The target was a DUF1285 domain-containing protein from Alphaproteobacteria.

Target sequence: MGWSGMVGSDSGEVRRVMAAVAEPVQGQELRIDRRGTWFFNGESFTRKELVCLLASRLRRTQSGGYEVLLPNETRPLPVLVADAPFLAVEVFRSGAGESQTLSFRTNVDRIVALDAEHPLYLAEDPELGEPVPYLVVAEGLSARLSRPVYYELAALGEVGQHDGKEVIGIWSNRRFFVLGETA

Starting minibinder sequence: DEDEEEEEEEELDQAIDILQGLLDEKLEKFIANGDFTRQEFIEIELILILLKTFREIREAIKR

Computed backbone of the complex, before any changes:
Amino acid sequence: MGWSGMVGSDSGEVRRVMAAVAEPVQGQELRIDRRGTWFFNGESFTRKELVCLLASRLRRTQSGGYEVLLPNETRPLPVLVADAPFLAVEVFRSGAGESQTLSFRTNVDRIVALDAEHPLYLAEDPELGEPVPYLVVAEGLSARLSRPVYYELAALGEVGQHDGKEVIGIWSNRRFFVLGETA
Amino acid sequence: DEDEEEEEEEELDQAIDILQGLLDEKLEKFIANGDFTRQEFIEIELILILLKTFREIREAIKR
Repeated sequence: MGWSGMVGSDSGEVRRVMAAVAEPVQGQELRIDRRGTWFFNGESFTRKELVCLLASRLRRTQSGGYEVLLPNETRPLPVLVADAPFLAVEVFRSGAGESQTLSFRTNVDRIVALDAEHPLYLAEDPELGEPVPYLVVAEGLSARLSRPVYYELAALGEVGQHDGKEVIGIWSNRRFFVLGETA
Repeated sequence: DEDEEEEEEEELDQAIDILQGLLDEKLEKFIANGDFTRQEFIEIELILILLKTFREIREAIKR
């Protein structure tokens, strides 16, 4: 077992790969599309560990944009977000009735309980022109509900009243959250 | 204070470890296959940019 075999070979291969891919990158554009997919310079990337690392450092700016916070706060990476930065892809129920707790898993593996601090809200989808539900994940950061999650919630939902209109909603942590209007 | 600074250094070290591990995995794949997909190429470019940035900051903190 030789030291040179492990270090020398790896160093030479790293240099070759760096030379092969180290063409100057003229831009550094990060974008998140309507389905929660990340893009760098126009090409999608899906490696979970990379996506989760970037997502864990994502924040909303005071101007309403998004950026990935780097340790040196003077140079954050701007992110163009088409809709919401996250997508809720799974829902879990614990308990039953009005005291049940619903929790969501996002496409970046954050687990969020539906409660007063992480409410559902309806906002107009600019492409559909109709209200759709979003989950607050953190201040200024929301997840769009995926269609499977939305349908699962709707199947568990109850009819109620909101602003004089009949709605479908769901209980979590003794609060009622609107999923959509029936009328 | 020193507790907040130590936590930030640990988070930075963890991020560097993640990025280095991903790069190592992709280099092993290149050695084995001799090629990358377009998506893998973009991921390597992004990883290298992040590693350079995080390592420069980490070295500045150590000084």

All structures and binding outcomes described here were predicted by a model, and none was measured in the laboratory.

## Mutant 1: Ile47

The first swap changed the binder's isoleucine 47 to methionine, in the second helix, where isoleucine lay against target Leu50. By the model, this mutant was less likely to bind than the starting design. It could not be placed reliably on the target, perhaps because a longer, more flexible side chain fitted poorly here.

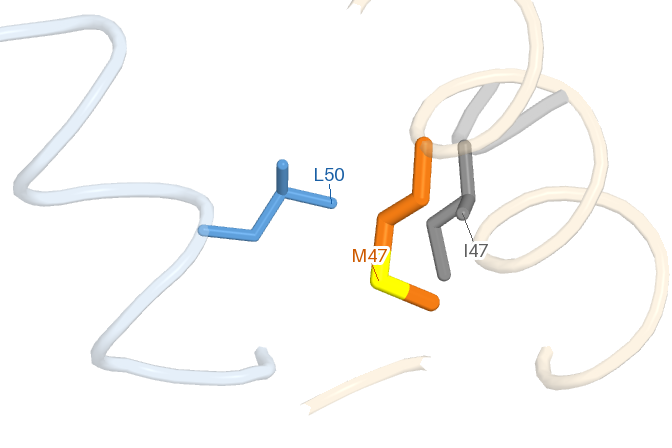
Isoleucine 47 to methionine beside target Leu50, with the old side chain gray, the new one orange and the target's residues blue. Each close-up shows one of several predicted models, with close polar atoms joined by dashes; some don't hold up in repeat predictions, and the text doesn't count them.

## Mutant 2: Ile47

The same contact with target Leu50 was altered by changing isoleucine 47 to leucine. Predicted binding again became less likely, and the placement was uncertain. Both replacements were hydrophobic, so isoleucine's β-branched shape may have mattered. The starting design remained the running best.

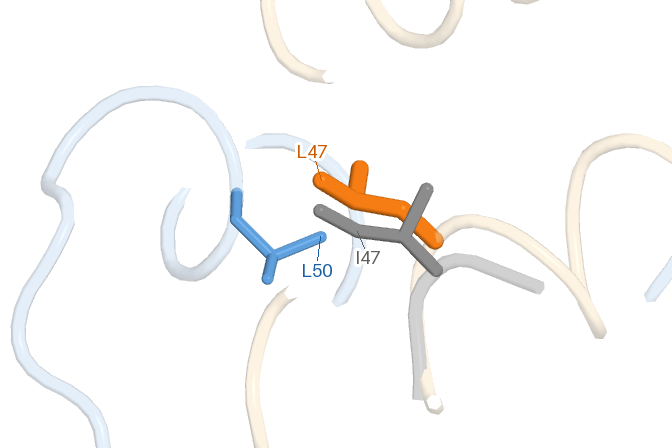
Isoleucine 47 to leucine, with target Leu50.

## Mutant 3: Phe30 and Leu46

This mutant combined phenylalanine 30 to asparagine with leucine 46 to isoleucine. Phe30, in the first helix, had touched target Val17, while Leu46, in the second, had met target Phe40, Phe45 and Leu50. The model judged binding less likely, and the pair was dropped. No dependable complex emerged, and either the added polarity or the altered branching could have disturbed hydrophobic packing.

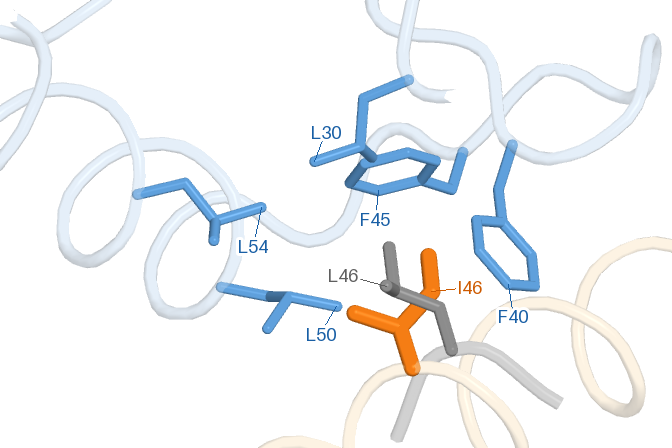
Leucine 46 to isoleucine among target Leu30, Phe40, Phe45, Leu50 and Leu54.

## Mutant 4: Ile57

Late in the second helix, a residue resting on target Pro71 and Asn72 was changed from isoleucine 57 to alanine. The mutant was far more likely to bind, by the model, and became the running best. Alanine kept only the Pro71 contact, and binder Leu22 and Glu43 lost contact with target Glu49 and Leu50, respectively. These losses did not explain the gain, although a smaller side chain may have eased crowding against the target loop.

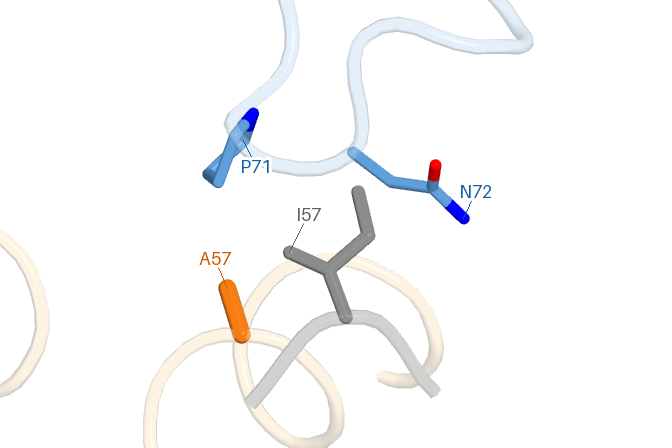
Isoleucine 57 to alanine, with target Pro71 and Asn72.

## Mutant 5: Arg55

Changing arginine 55 to glutamate reversed a second-helix charge that had no consistent partner on the target. The predicted likelihood of binding was about the same, and the swap was not kept. The binder shifted, Glu55 formed a salt bridge with target Arg15, and contacts appeared with target Val14 and Met18, all without evident benefit.

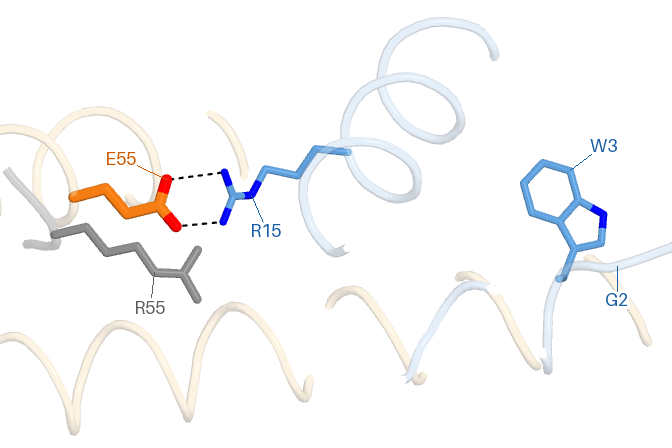
Arginine 55 to glutamate near target Gly2, Trp3 and Arg15.

## Mutant 6: Leu27 and Thr53

Two side chains were shortened: leucine 27 to alanine and threonine 53 to serine. In the running best, first-helix Leu27 had no persistent target contact, while second-helix Thr53 lay on target Leu70 and Pro71. The model found this mutant more likely to bind, and both swaps were carried forward.

The binder moved, with Ala27 meeting target Val14 and Ser53 retaining Leu70. Binder Phe36 reached target Met18, and the contacts to target Glu49 and Leu50 lost in mutant 4 returned. Reduced bulk may have allowed closer seating, but neither swap could be credited alone.

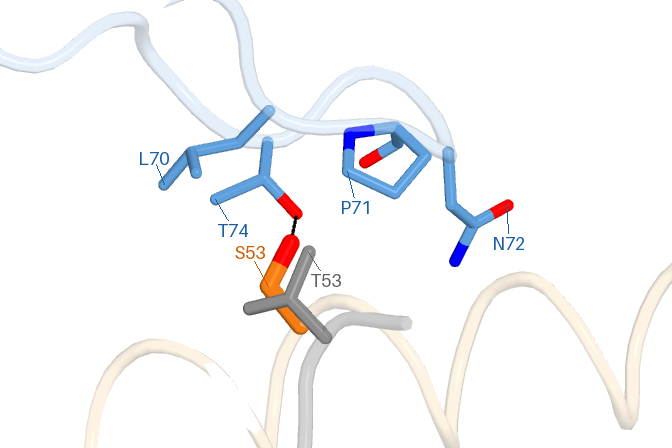
Threonine 53 to serine beside target Leu70, Pro71, Asn72 and Thr74.

## Mutant 7: Leu22 and Glu56

The swaps were leucine 22 to lysine and glutamate 56 to aspartate. Leu22, in the first helix, had nestled against target Arg47, Glu49 and Leu50, whereas Glu56, in the second, only grazed target Asn72. Binding was far less likely in the prediction, and both were discarded.

Lys22 formed a salt bridge with target Glu49, but gave up the hydrophobic packing and, along with binder Lys26, brought positive charge near target Arg47. Asp56 still just brushed Asn72. Lysine therefore seemed the likelier cause, although it was not tested alone.

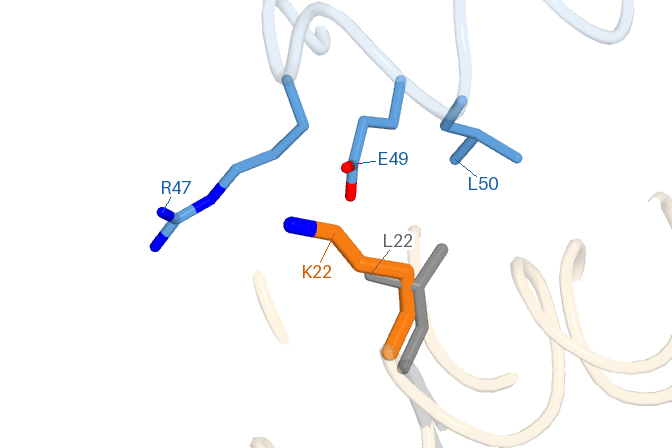
Leucine 22 to lysine, with target Arg47, Glu49 and Leu50.

## Mutant 8: Arg38

Early in the second helix, arginine 38 to lysine replaced a residue that packed and formed a salt bridge with target Glu43. By the model, binding was about as likely as before, so the running best stood. Lysine preserved both interactions, suggesting that either positive residue could serve, though binder Phe30 lost touch with target Val17.

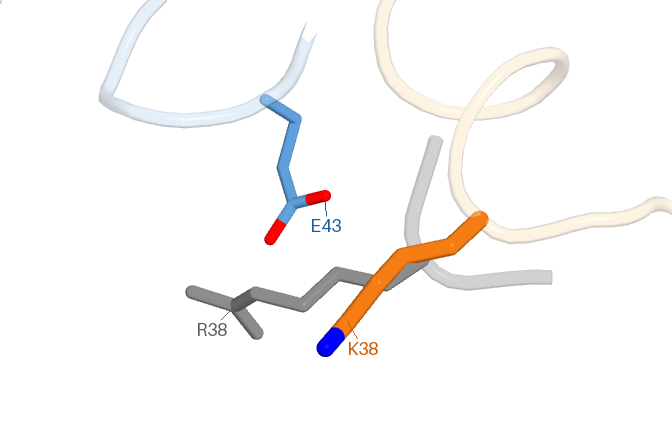
Arginine 38 to lysine opposite target Glu43.

## Mutant 9: Leu46

The swap of leucine 46 to lysine altered the residue seated against target Phe40, Phe45 and Leu50. The mutant was predicted to be much less likely to bind and was set aside. The model found no convincing arrangement for the complex, plausibly because burying a charge among nonpolar side chains is costly.

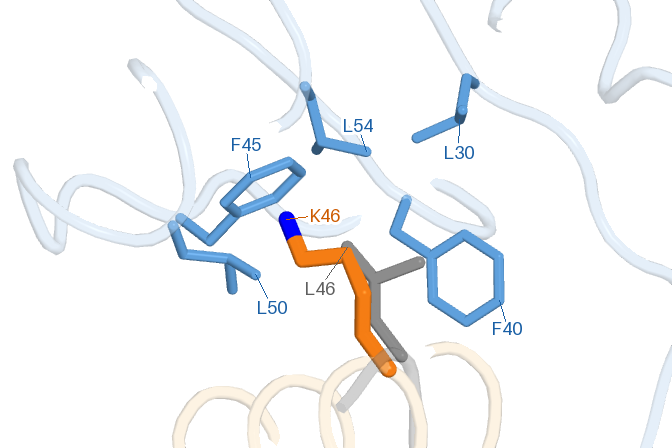
Leucine 46 to lysine, superimposed on the earlier design's pose, among target Leu30, Phe40, Phe45, Leu50 and Leu54.

## Mutant 10: Glu45

Changing glutamate 45 to glutamine neutralized a second-helix residue lying on target Pro24 and Phe40. The modelled chance of binding hardly moved, and glutamate was retained. Gln45 only skimmed target Val21 and Phe40, and binder Ile49 lost its hold on Phe40. Neither the charge nor these contacts appeared essential.

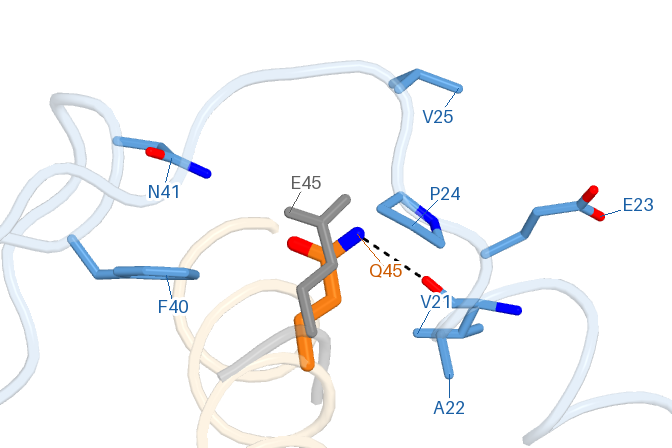
Glutamate 45 to glutamine near target Val21, Pro24, Val25 and Phe40.

## Mutant 11: Lys26

In the first helix, lysine 26 to leucine replaced a side chain that made only glancing contact with target Met18. This mutant was more likely to bind, according to the model, and became the running best.

Leu26 packed against target Arg47, which also gained a salt bridge with binder Glu43. Binder Gln39 exchanged a hydrogen bond to the backbone of target Ser44 for one to target Thr46, while binder Ile49 left target Phe40. Leucine probably suited the arginine because it could cover the hydrocarbon stem without adding a like charge.

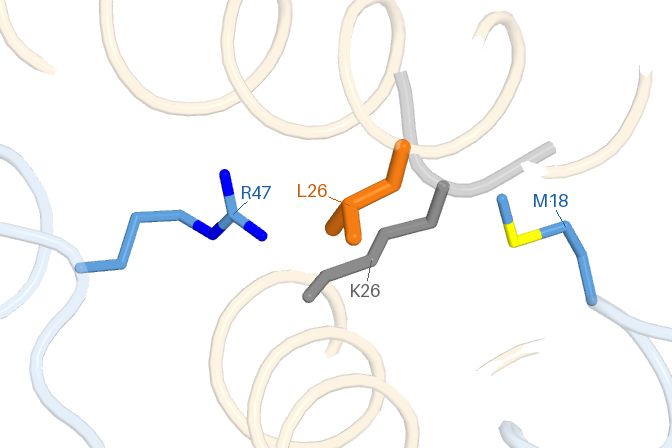
Lysine 26 to leucine, with target Met18 and Arg47.

## Mutant 12: Ile31

The swap of isoleucine 31 to alanine trimmed a first-helix residue that scarcely reached target Val14. The model rated binding about equally likely, and the swap was not adopted. Alanine made no lasting contact, so the original one had probably contributed little.

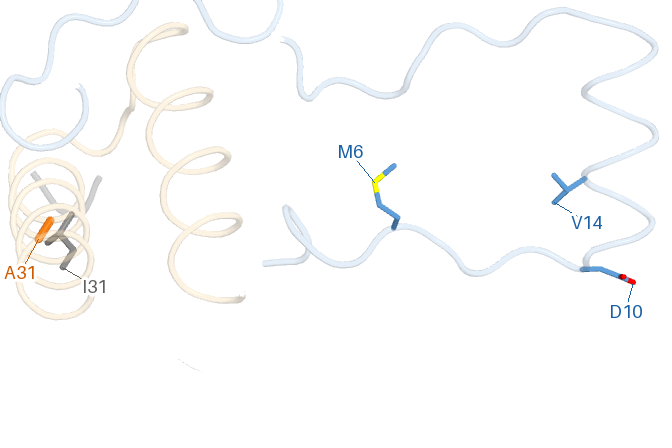
Isoleucine 31 to alanine near target Met6, Asp10 and Val14.

## Mutant 13: Arg38 and Glu45

Arginine 38 to lysine and glutamate 45 to glutamine were now combined. In the running best, Arg38 formed a salt bridge with target Glu43, and Glu45 rested on target Val25 and Phe40. The predicted likelihood of binding was essentially unchanged, and neither was kept. Lys38 touched target Glu43 without the bridge, Gln45 met target Val21 and Val25, and binder Ser53 and Glu56 gained hydrogen bonds to target Asn72. As with the single swaps, both positions seemed tolerant of conservative change.

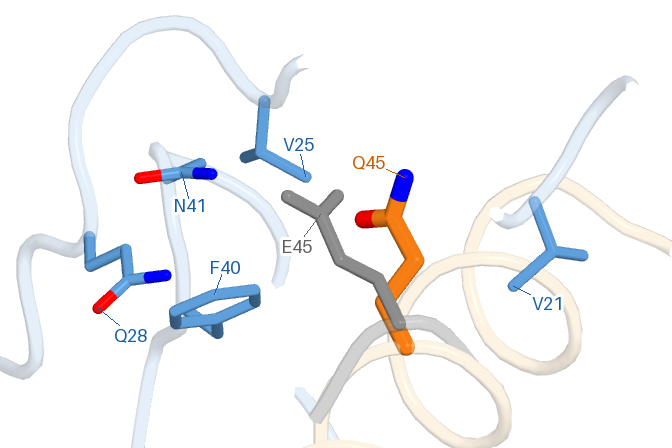
Glutamate 45 to glutamine, with target Val21, Val25, Gln28, Phe40 and Asn41.

## Mutant 14: Phe54

Changing phenylalanine 54 to leucine removed a second-helix ring that lay against target Arg57 and Pro71. By the model, the mutant was less likely to bind, so phenylalanine stayed. Leucine reached only Pro71, suggesting that the broader aromatic face was needed to span both residues.

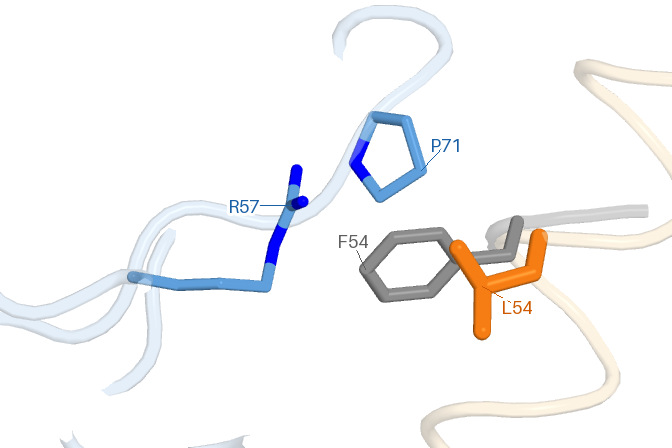
Phenylalanine 54 to leucine, with target Arg57 and Pro71.

## Mutant 15: Glu40

The swap of glutamate 40 to lysine reversed a second-helix charge in marginal contact with target Arg47. Binding became less likely in the model, and the swap was rejected. Lys40 found no regular partner and the binder shifted, separating its Gln39 from target Phe45 and Thr46 and its Glu43 from target Leu50. Repulsion from the arginine may have unsettled this region.

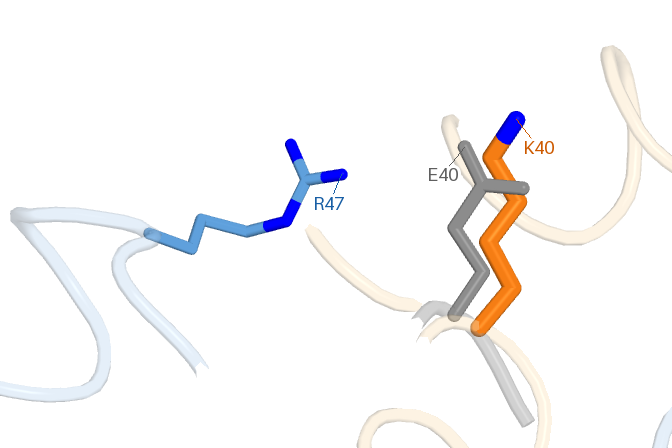
Glutamate 40 to lysine near target Arg47.

## The resulting design

Mutant 11 was the best overall, carrying isoleucine 57 to alanine, leucine 27 to alanine, threonine 53 to serine and lysine 26 to leucine. Its interface was modelled with confidence, and it was predicted to be far more likely to bind than the starting design.

Final sequence: DEDEEEEEEEELDQAIDILQGLLDELAEKFIANGDFTRQEFIEIELILILLKSFREAREAIKR

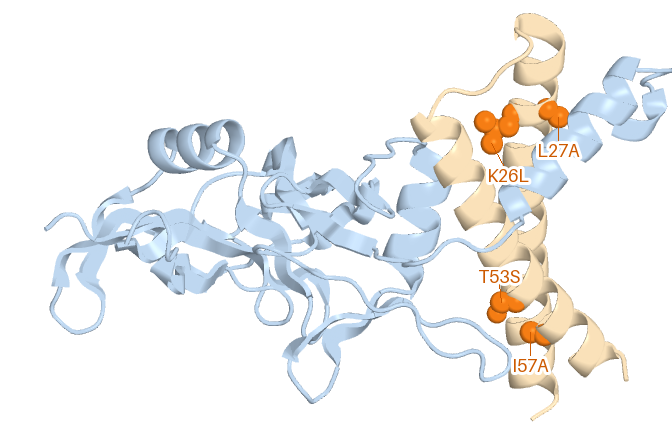
The final complex, with the target pale blue, the binder pale orange and side chains that differ from the start shown as orange spheres.

The predictions favored a hydrophobic center, with binder Leu46 against target Leu30, Phe40, Phe45 and Leu50, and β-branched Ile47 beside that same Leu50. Binder Phe30 and Phe36 covered the target helix around Val17. Around target Arg47, they favored leucines at binder positions 22 and 26 and glutamates nearby, with Glu25 and Glu43 forming salt bridges.

At the target's Pro71 loop, the model preferred an aromatic ring at binder position 54 and a small residue at 57. Ser53 hydrogen-bonded to target Thr74 and the Pro71 backbone, although its benefit was seen only together with Ala27. Binder positions 31, 38, 45 and 55 tolerated the swaps tried. The features to avoid, by these predictions, were charge in the hydrophobic center, positive residues near target Arg47 and bulk at binder position 57.